Designing a helical minibinder against EspC

How can a small protein grip a helical surface where a few hydrophobic side chains lie among many charged and polar ones? Covering nonpolar groups is generally favorable, but polar groups that lose their water need new partners. That is the problem posed by this site on EspC, an excreted virulence factor from Actinomycetes.

Target sequence: MGSGQKRLDEIAGIEFRGKVPATVAAYAKATQRFAHDLARELDAAESAAEAAMGQLKGHPLLRGVDIRARAWWVSRHLREARELVQGVSAEAVKFNVQFRQEFLEAMNEQRSGKRSEYKGKVDL

Starting binder, 65 residues forming two helices: MSKAIKKFYKFLSKKYDNTYDELMKILDEMDEEDDEDVEEKLFKEYIKNFKEFDKILEKMRKVRR

Here is the predicted structure of the unmutated complex.
């Protein structure tokens, strides 16, 4: 059994203080890992649930029912859940990227703007 | 859903897993790197791979929607 609680504890244990660029990256990495694991689990669950419902073929109370179509229709909710979870992974990456763009790059540009062209520690 | 569309979705899903693995590999390399110049180059590579990852996700959503 994998441990979803272990993944959640990893995420919850990250605090955004001290070396903030590193903690932002660690949070994105941990969240992305959790989302990837959950997405794979939902994909497996979707397939298993669809197959299990498919085994209802021949059931006397379901005679004349398109079992495959209904199994697919019910299982779609797990496919949709997987897509949402994959979206969580993408947003975790954007969180890290946007942080670097908004704060690290911006801070370096203010230090490196027209005044850094004038004279860093070494010019030319 | 047609059989061809299901095969294309499975192909995209494999591509998704591969790009995820690459992104995690780059993050691991960045965690091990002390040189700021090397880390910055790794981060640019990470962004490049993320753009591919994001494109794959968008394609998967269009196929399944």
């Amino acid at each position: 059994m994998g441990s979803g609680q272990k993944r959640l504890d990893e995420i919850a244990g990250i605090e955004f203080r001290g070396k903030v660029p590193a903690t932002v990256a660690a949070y994105a990495k941990a969240t992305q890992r959790f989302a990837h694991d959950l997405a794979r689990e939902l994909d497996a669950a979707e397939s298993a649930a669809e197959a299990a419902m498919g085994q209802l073929k021949g059931h006397p109370l379901l005679r004349g029912v398109d079992i495959r179509a209904r199994a697919w229709w019910v299982s779609r909710h797990l496919r949709e859940a997987r897509e949402l979870v994959q979206g969580v992974s993408a947003e975790a990456v954007k969180f890290n990227v946007q942080f670097r763009q908004e704060f690290l790059e911006a801070m370096n540009e203010q230090r490196s703007g027209k005044r850094s062209e004038y004279k860093g520690k070494v010019d030319l | 859903m047609s059989k061809a569309i299901k095969k294309f979705y499975k192909f995209l899903s494999k591509k998704y897993d591969n790009t995820y693995d690459e992104l995690m590999k780059i993050l691991d390399e960045m965690d091990e790197e002390d040189d700021e110049d090397v880390e910055e180059k790794l981060f640019k590579e990470y962004i490049k791979n993320f753009k591919e990852f994001d494109k794959i996700l968008e394609k998967m959503r269009k196929v399944r929607r």

All structures and outcomes here are predictions from models, and none has been tested by experiment. Each step mutates the parent, meaning the best binder so far.

Step 1. Is the variant with tryptophan in place of Asp28 and glutamine in place of Asp31 better, worse or tied? Prediction: Worse, so the parent stays. Both aspartates, on the binder's first helix, form salt bridges with target Lys29. The variant cannot be placed reliably on the target; losing those charge pairs may be why, though neither mutation is tested alone.

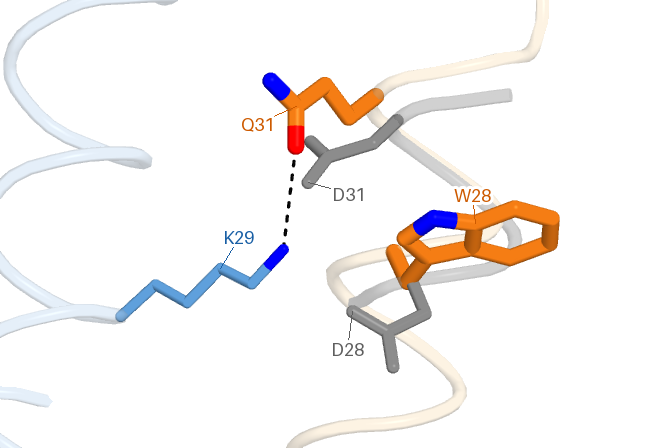
Tryptophan replaces Asp28 and glutamine replaces Asp31 near target Lys29, with old side chains gray, new ones orange and target residues blue. The close-ups each come from a single predicted structure, whose polar contacts are dashed; the discussion ignores those that don't recur across predictions.

Step 2. Would binding be better or worse with glutamate in place of Met30 and tyrosine in place of Met60? Prediction: Worse, apparently. Met30 only grazes target Arg100, while Met60, on the second helix, brushes target Arg82, Glu83 and Gln86. No dependable arrangement emerges for the variant, and such light contacts do not explain the loss. Both methionines stay.

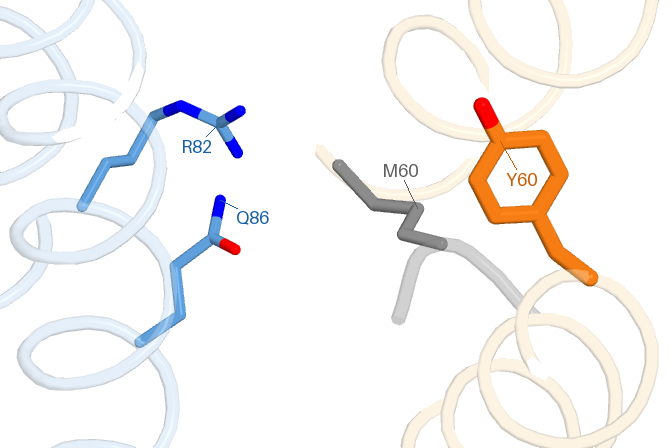
Tyrosine in place of Met60, overlaid on the parent's pose beside target Arg82 and Gln86.

Step 3. Does the binder gain or lose affinity with asparagine in place of Leu27 and isoleucine in place of Glu36? Prediction: It is expected to gain, and becomes the parent. Leu27 rests against target Lys29, whereas Asn27 hydrogen-bonds to the backbone of target Ala25. Glu36 has no steady partner, but Ile36 lies against target Asn108 and Arg111. Binder Tyr46 also gains a hydrogen bond to target Asn96. Either mutation could be responsible.

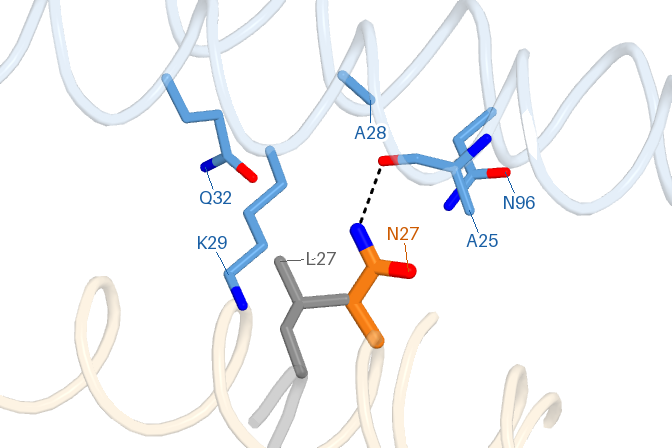
Asparagine in place of Leu27, near target Ala25, Lys29 and Asn96.

Step 4. With tyrosine in place of Phe53, would the binder hold on more firmly? Prediction: No, less firmly in the model, so the parent stays. Phe53, on the second helix, sits against target Ser89 and Ala90. Tyrosine exchanges that packing for a hydrogen bond to Ser89, and binder Tyr46 loses its packing against target Asn96. In this parent, the bond seems not to repay those losses.

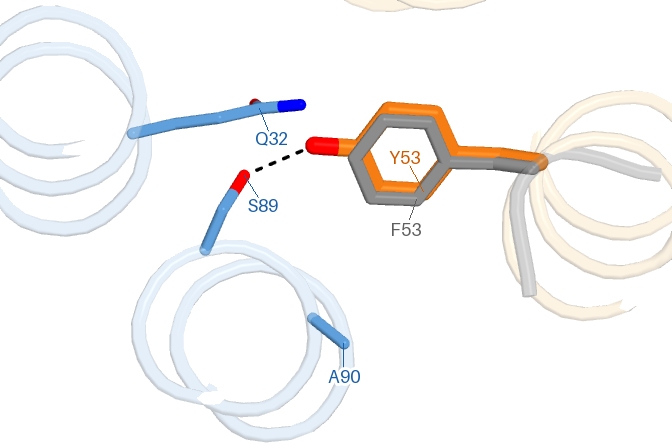
Tyrosine in place of Phe53, near target Gln32, Ser89 and Ala90.

Step 5. Should phenylalanine in place of Tyr20 go forward? Prediction: No; it seems to undermine modelled binding. Either ring lies against target Gln32, Arg33 and His36, but other contacts disappear, including the bond from binder Asn27 to target Ala25 and the packing of binder Phe43 against target Gln101. The hydroxyl may help indirectly to seat the binder.

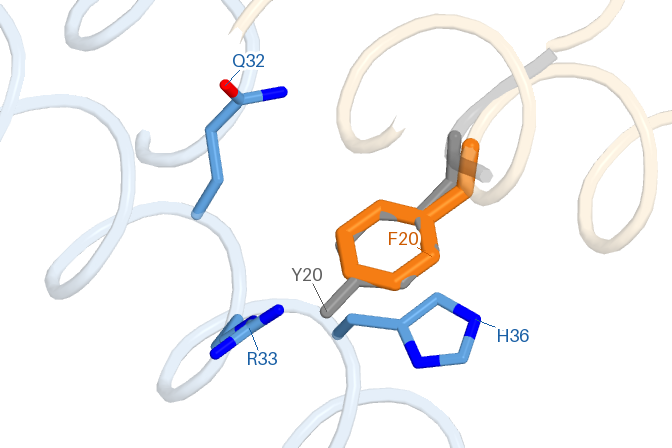
Phenylalanine in place of Tyr20, beside target Gln32, Arg33 and His36.

Step 6. How does the variant with phenylalanine in place of Asp17 fare compared with the parent? Prediction: Far worse, and it is dropped. Asp17, on the first helix, hydrogen-bonds to target His36. Phenylalanine cannot replace that bond, and the variant has no reliable bound position. A large nonpolar ring probably suits this polar patch poorly.

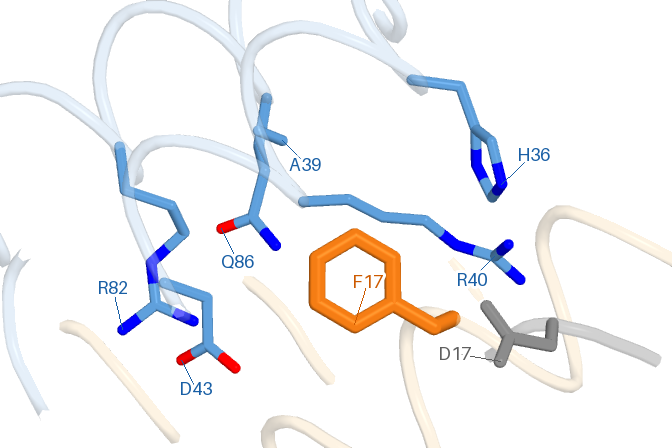
Phenylalanine in place of Asp17, near target His36, Arg40 and Asp43.

Step 7. Better, worse or tie: which describes tryptophan in place of Tyr20? Prediction: Worse by a wide margin, so tyrosine stays. Its fit against target Gln32, Arg33 and His36 gives way to an uncertain complex. The larger ring may not fit, and since phenylalanine also loses, being aromatic is apparently not enough here.

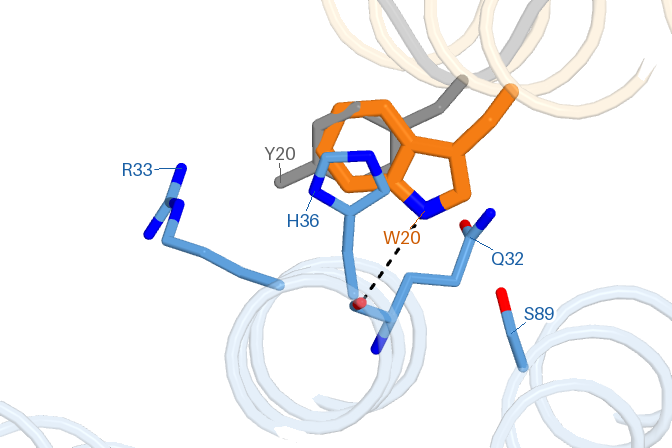
Tryptophan in place of Tyr20, beside target Gln32, Arg33 and His36.

Step 8. Would the binder bind better or worse with histidine in place of Ile47 and leucine in place of Arg61? Prediction: Worse, as computed, and neither is kept. Ile47 only skims target Val97 and Gln101, while His47 settles against Val97. Leu61 touches target Glu83, as arginine does. These contacts do not explain the loss, although a polar ring beside valine and a hydrocarbon beside glutamate are plausible mismatches.

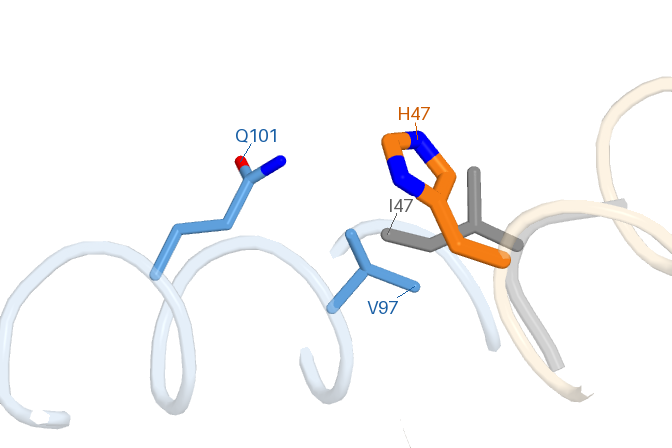
Histidine in place of Ile47, near target Val97 and Gln101.

Step 9. Is affinity gained or lost with asparagine in place of both Asp31 and Arg61? Prediction: Modelled affinity rises, and both mutations carry forward. Asn31 turns a glancing contact with target Ala22 into packing. Asn61 keeps the contact with target Glu83 and adds a hydrogen bond to target Arg82, which may prefer a neutral amide to another positive charge. Elsewhere, binder Tyr9, Asn27 and Arg65 gain polar links to target Asp43, Asn96 and Glu83, respectively. The credit cannot be divided between the mutations.

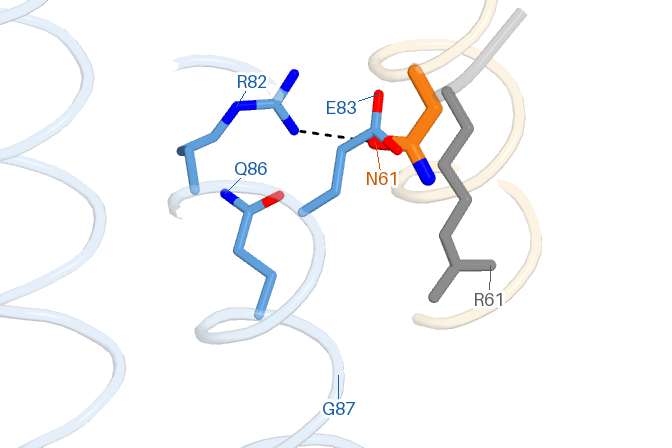
Asparagine in place of Arg61, near target Arg82, Glu83 and Gln86.

Step 10. Given glutamate in place of Tyr16 and histidine in place of Leu57, would the binder hold the target more firmly? Prediction: Yes, a firmer hold is expected, and this becomes the parent. Tyr16 leans on target His36 and Gln86; Glu16 instead hydrogen-bonds to His36 and forms a salt bridge with target Arg40, which also bonds to the backbone of binder Ser13. His57 keeps leucine's contact with Gln86. The charge pairing is an attractive explanation, but histidine may contribute too.

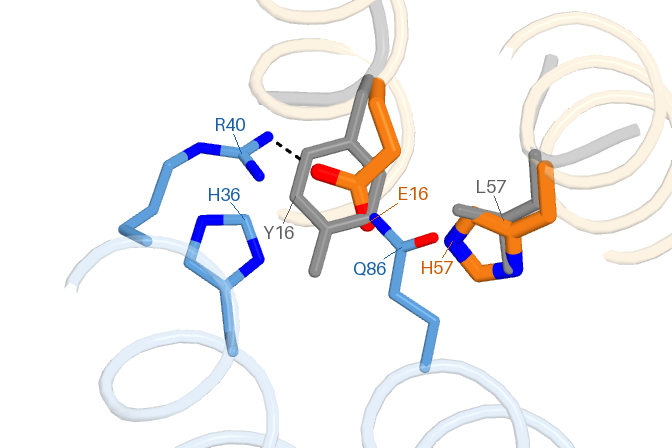
Glutamate in place of Tyr16 and histidine in place of Leu57, with target His36, Arg40 and Gln86.

Step 11. Does histidine in place of Tyr9 belong in affinity maturation? Prediction: No; it is expected to weaken binding. Tyr9, early in the first helix, hydrogen-bonds to target Asp43 and Arg82. Histidine finds no lasting partner, perhaps because it is too short. Binder Glu16 also shifts its hydrogen bond from target His36 to Gln86.

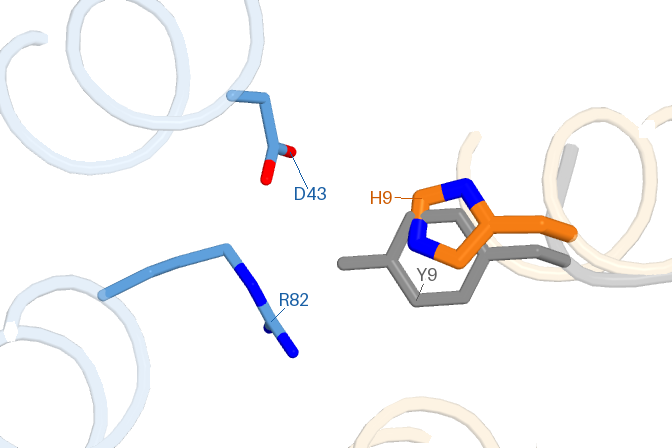
Histidine in place of Tyr9, with target Asp43 and Arg82.

Step 12. How does lysine in place of Met60 compare with the parent? Prediction: It fares worse and is discarded. Methionine lightly touches target Arg40, Arg82 and Gln86. Lysine gains a salt bridge to target Asp43 but brings positive charge close to Arg82, and binder Glu16 loses its links to target His36 and Arg40. Repulsion and the disturbed network probably outweigh the new bridge.

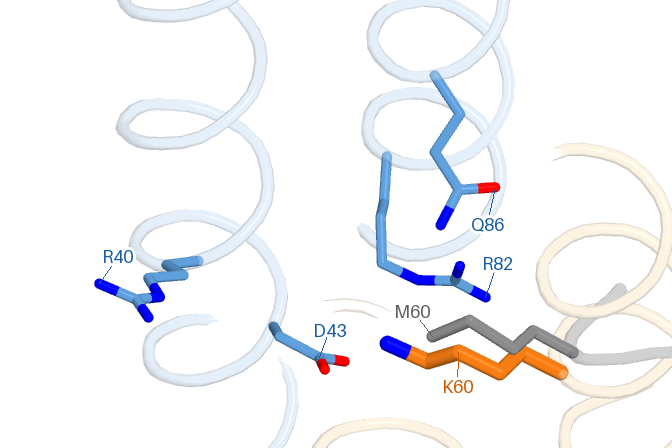
Lysine in place of Met60, among target Arg40, Asp43, Arg82 and Gln86.

Step 13. Is the variant with threonine in place of Phe43 and tryptophan in place of Phe50 better, worse or tied? Prediction: Much worse, so both phenylalanines stay. On the second helix, Phe43 covers target Val97, Arg100 and Gln101, whereas threonine scarcely reaches Arg100. Trp50 keeps the contacts with target Val93 and Lys94 but loses Ala90. Poorer coverage of this hydrophobic stretch is a likely cause, with each mutation's share unknown.

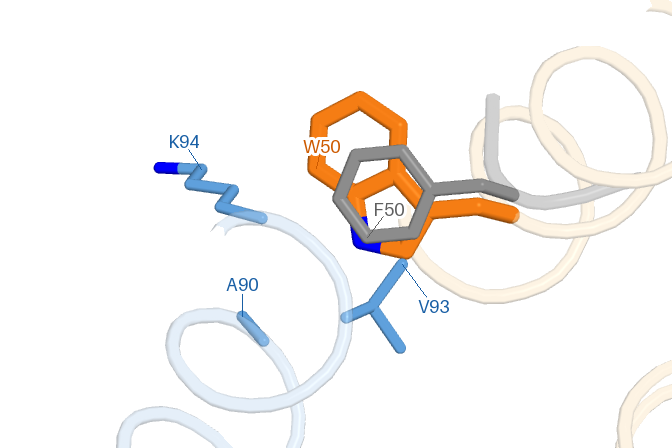
Tryptophan in place of Phe50, beside target Ala90, Val93 and Lys94.

Step 14. Would binding improve or worsen with arginine in place of Glu16 and histidine in place of Arg64? Prediction: It worsens in the model, leaving the parent unchanged. Arg16 abandons target His36 and Arg40 for a salt bridge with target Glu83 and contact with Gln86. Arg64 pairs with target Glu46 and lies along target Arg79 despite their like charges; His64 makes no stable contact. The new interactions seem insufficient to offset the combined losses.

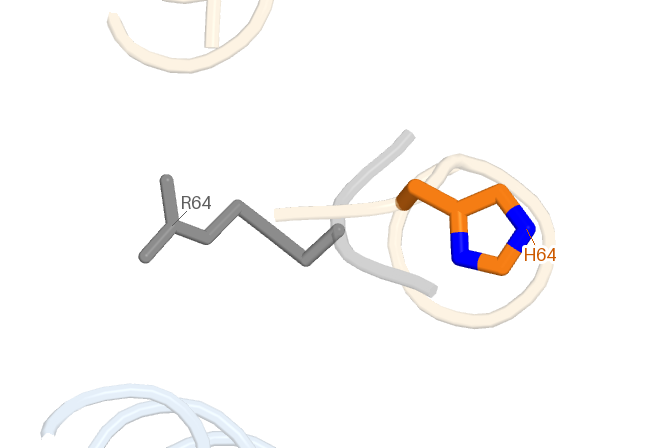
Histidine in place of Arg64, with the parent overlaid on the new pose and no target residue near enough to draw.

Step 15. Does the present parent gain or lose affinity with tyrosine in place of Phe53? Prediction: It gains computed affinity, and the mutation is kept. Phe53 now rests only against target Ser89, having lost target Ala90 in step 10. Tyrosine preserves that packing and hydrogen-bonds to both Ser89 and target Gln32. The same mutation loses in step 4, so the intervening changes may have positioned the ring to add bonds without sacrificing packing.

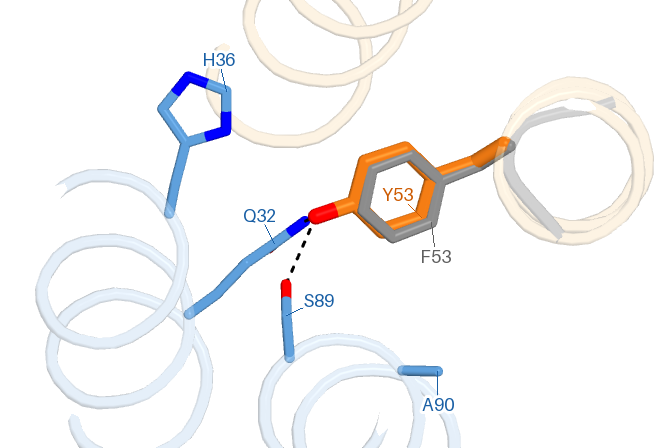
Tyrosine in place of Phe53, near target Gln32, His36, Ser89 and Ala90.

Step 16. Would threonine in place of Met60 give a firmer hold? Prediction: No, a far weaker one is expected, so methionine stays. Of its faint contacts with target Arg40, Arg82 and Gln86, only Arg82 remains. Binder Glu16 and Asn27 lose hydrogen bonds to target His36 and Asn96, respectively, although new salt bridges appear elsewhere. The local contacts do not explain so large a loss.

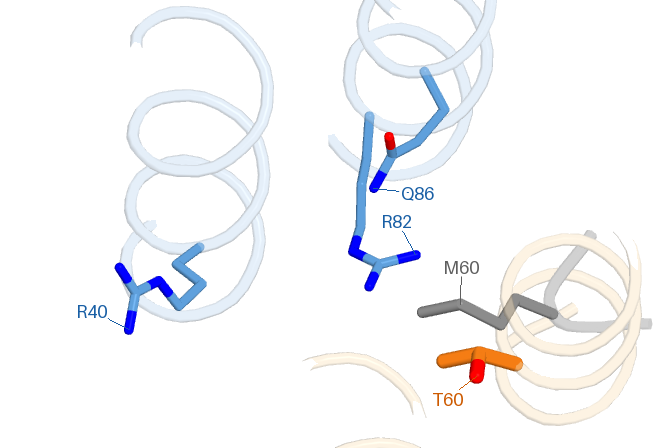
Threonine in place of Met60, near target Arg40, Arg82 and Gln86.

Step 17. Should lysine in place of Tyr20 and aspartate in place of Asn27 be carried forward? Prediction: No; together they severely undermine modelled binding. Lys20 keeps contact with target His36 but loses Gln32 and Arg33. Asp27 still bonds to target Asn96 and gains a salt bridge with target Arg100, but loses the bond to the backbone of target Ala25, plausibly because its side chain cannot donate one. Losing Tyr20 is costly in steps 5 and 7, though aspartate may share the blame here.

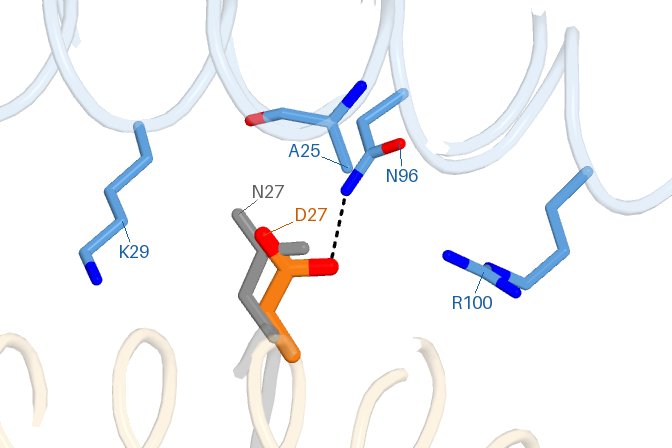
Aspartate in place of Asn27, with target Ala25, Lys29, Asn96 and Arg100.

The best design comes from step 15 and is predicted to be far better than the start, with a confidently modelled interface. Its new residues are Glu16, Asn27, Asn31, Ile36, Tyr53, His57 and Asn61.

Final sequence: MSKAIKKFYKFLSKKEDNTYDELMKINDEMNEEDDIDVEEKLFKEYIKNFKEYDKIHEKMNKVRR

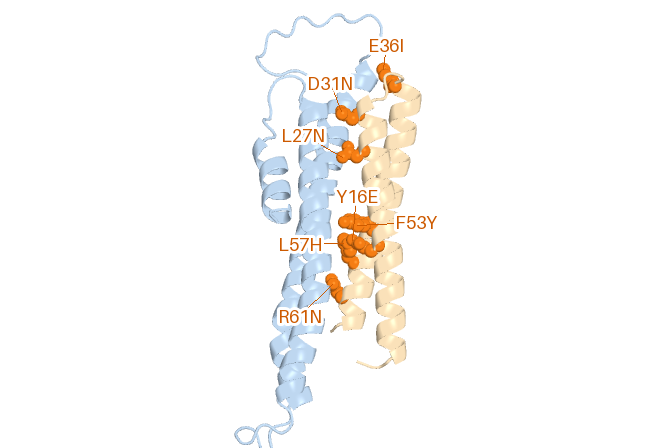
The final complex, with the target pale blue, the binder pale orange and side chains that differ from the start as orange spheres.

What does this target want? On the binder's second helix, the predictions favor aromatic Phe43, Tyr46 and Phe50 over target Ala90, Val93 and Val97, with Tyr53 useful where it can both pack and hydrogen-bond. Farther along, they favor flexible, uncharged Met60, an amide at position 61 beside target Arg82, and Arg64 reaching target Glu46.

On the first helix, they favor Tyr9 bridging target Asp43 and Arg82, acids at positions 16 and 17 facing target His36 and Arg40, and specifically tyrosine at position 20. Small amides at 27 and 31 suit the area around target Ala25, while Asp28 pairs with target Lys29. Preferences drawn from paired mutations are less certain.

The predictions argue against replacing Tyr9 or Tyr20, putting a hydrophobic ring at binder position 17, resizing Phe43 and Phe50 together, treating lightly contacting Met60 as expendable, or gaining a salt bridge at the cost of established hydrogen bonds and packing.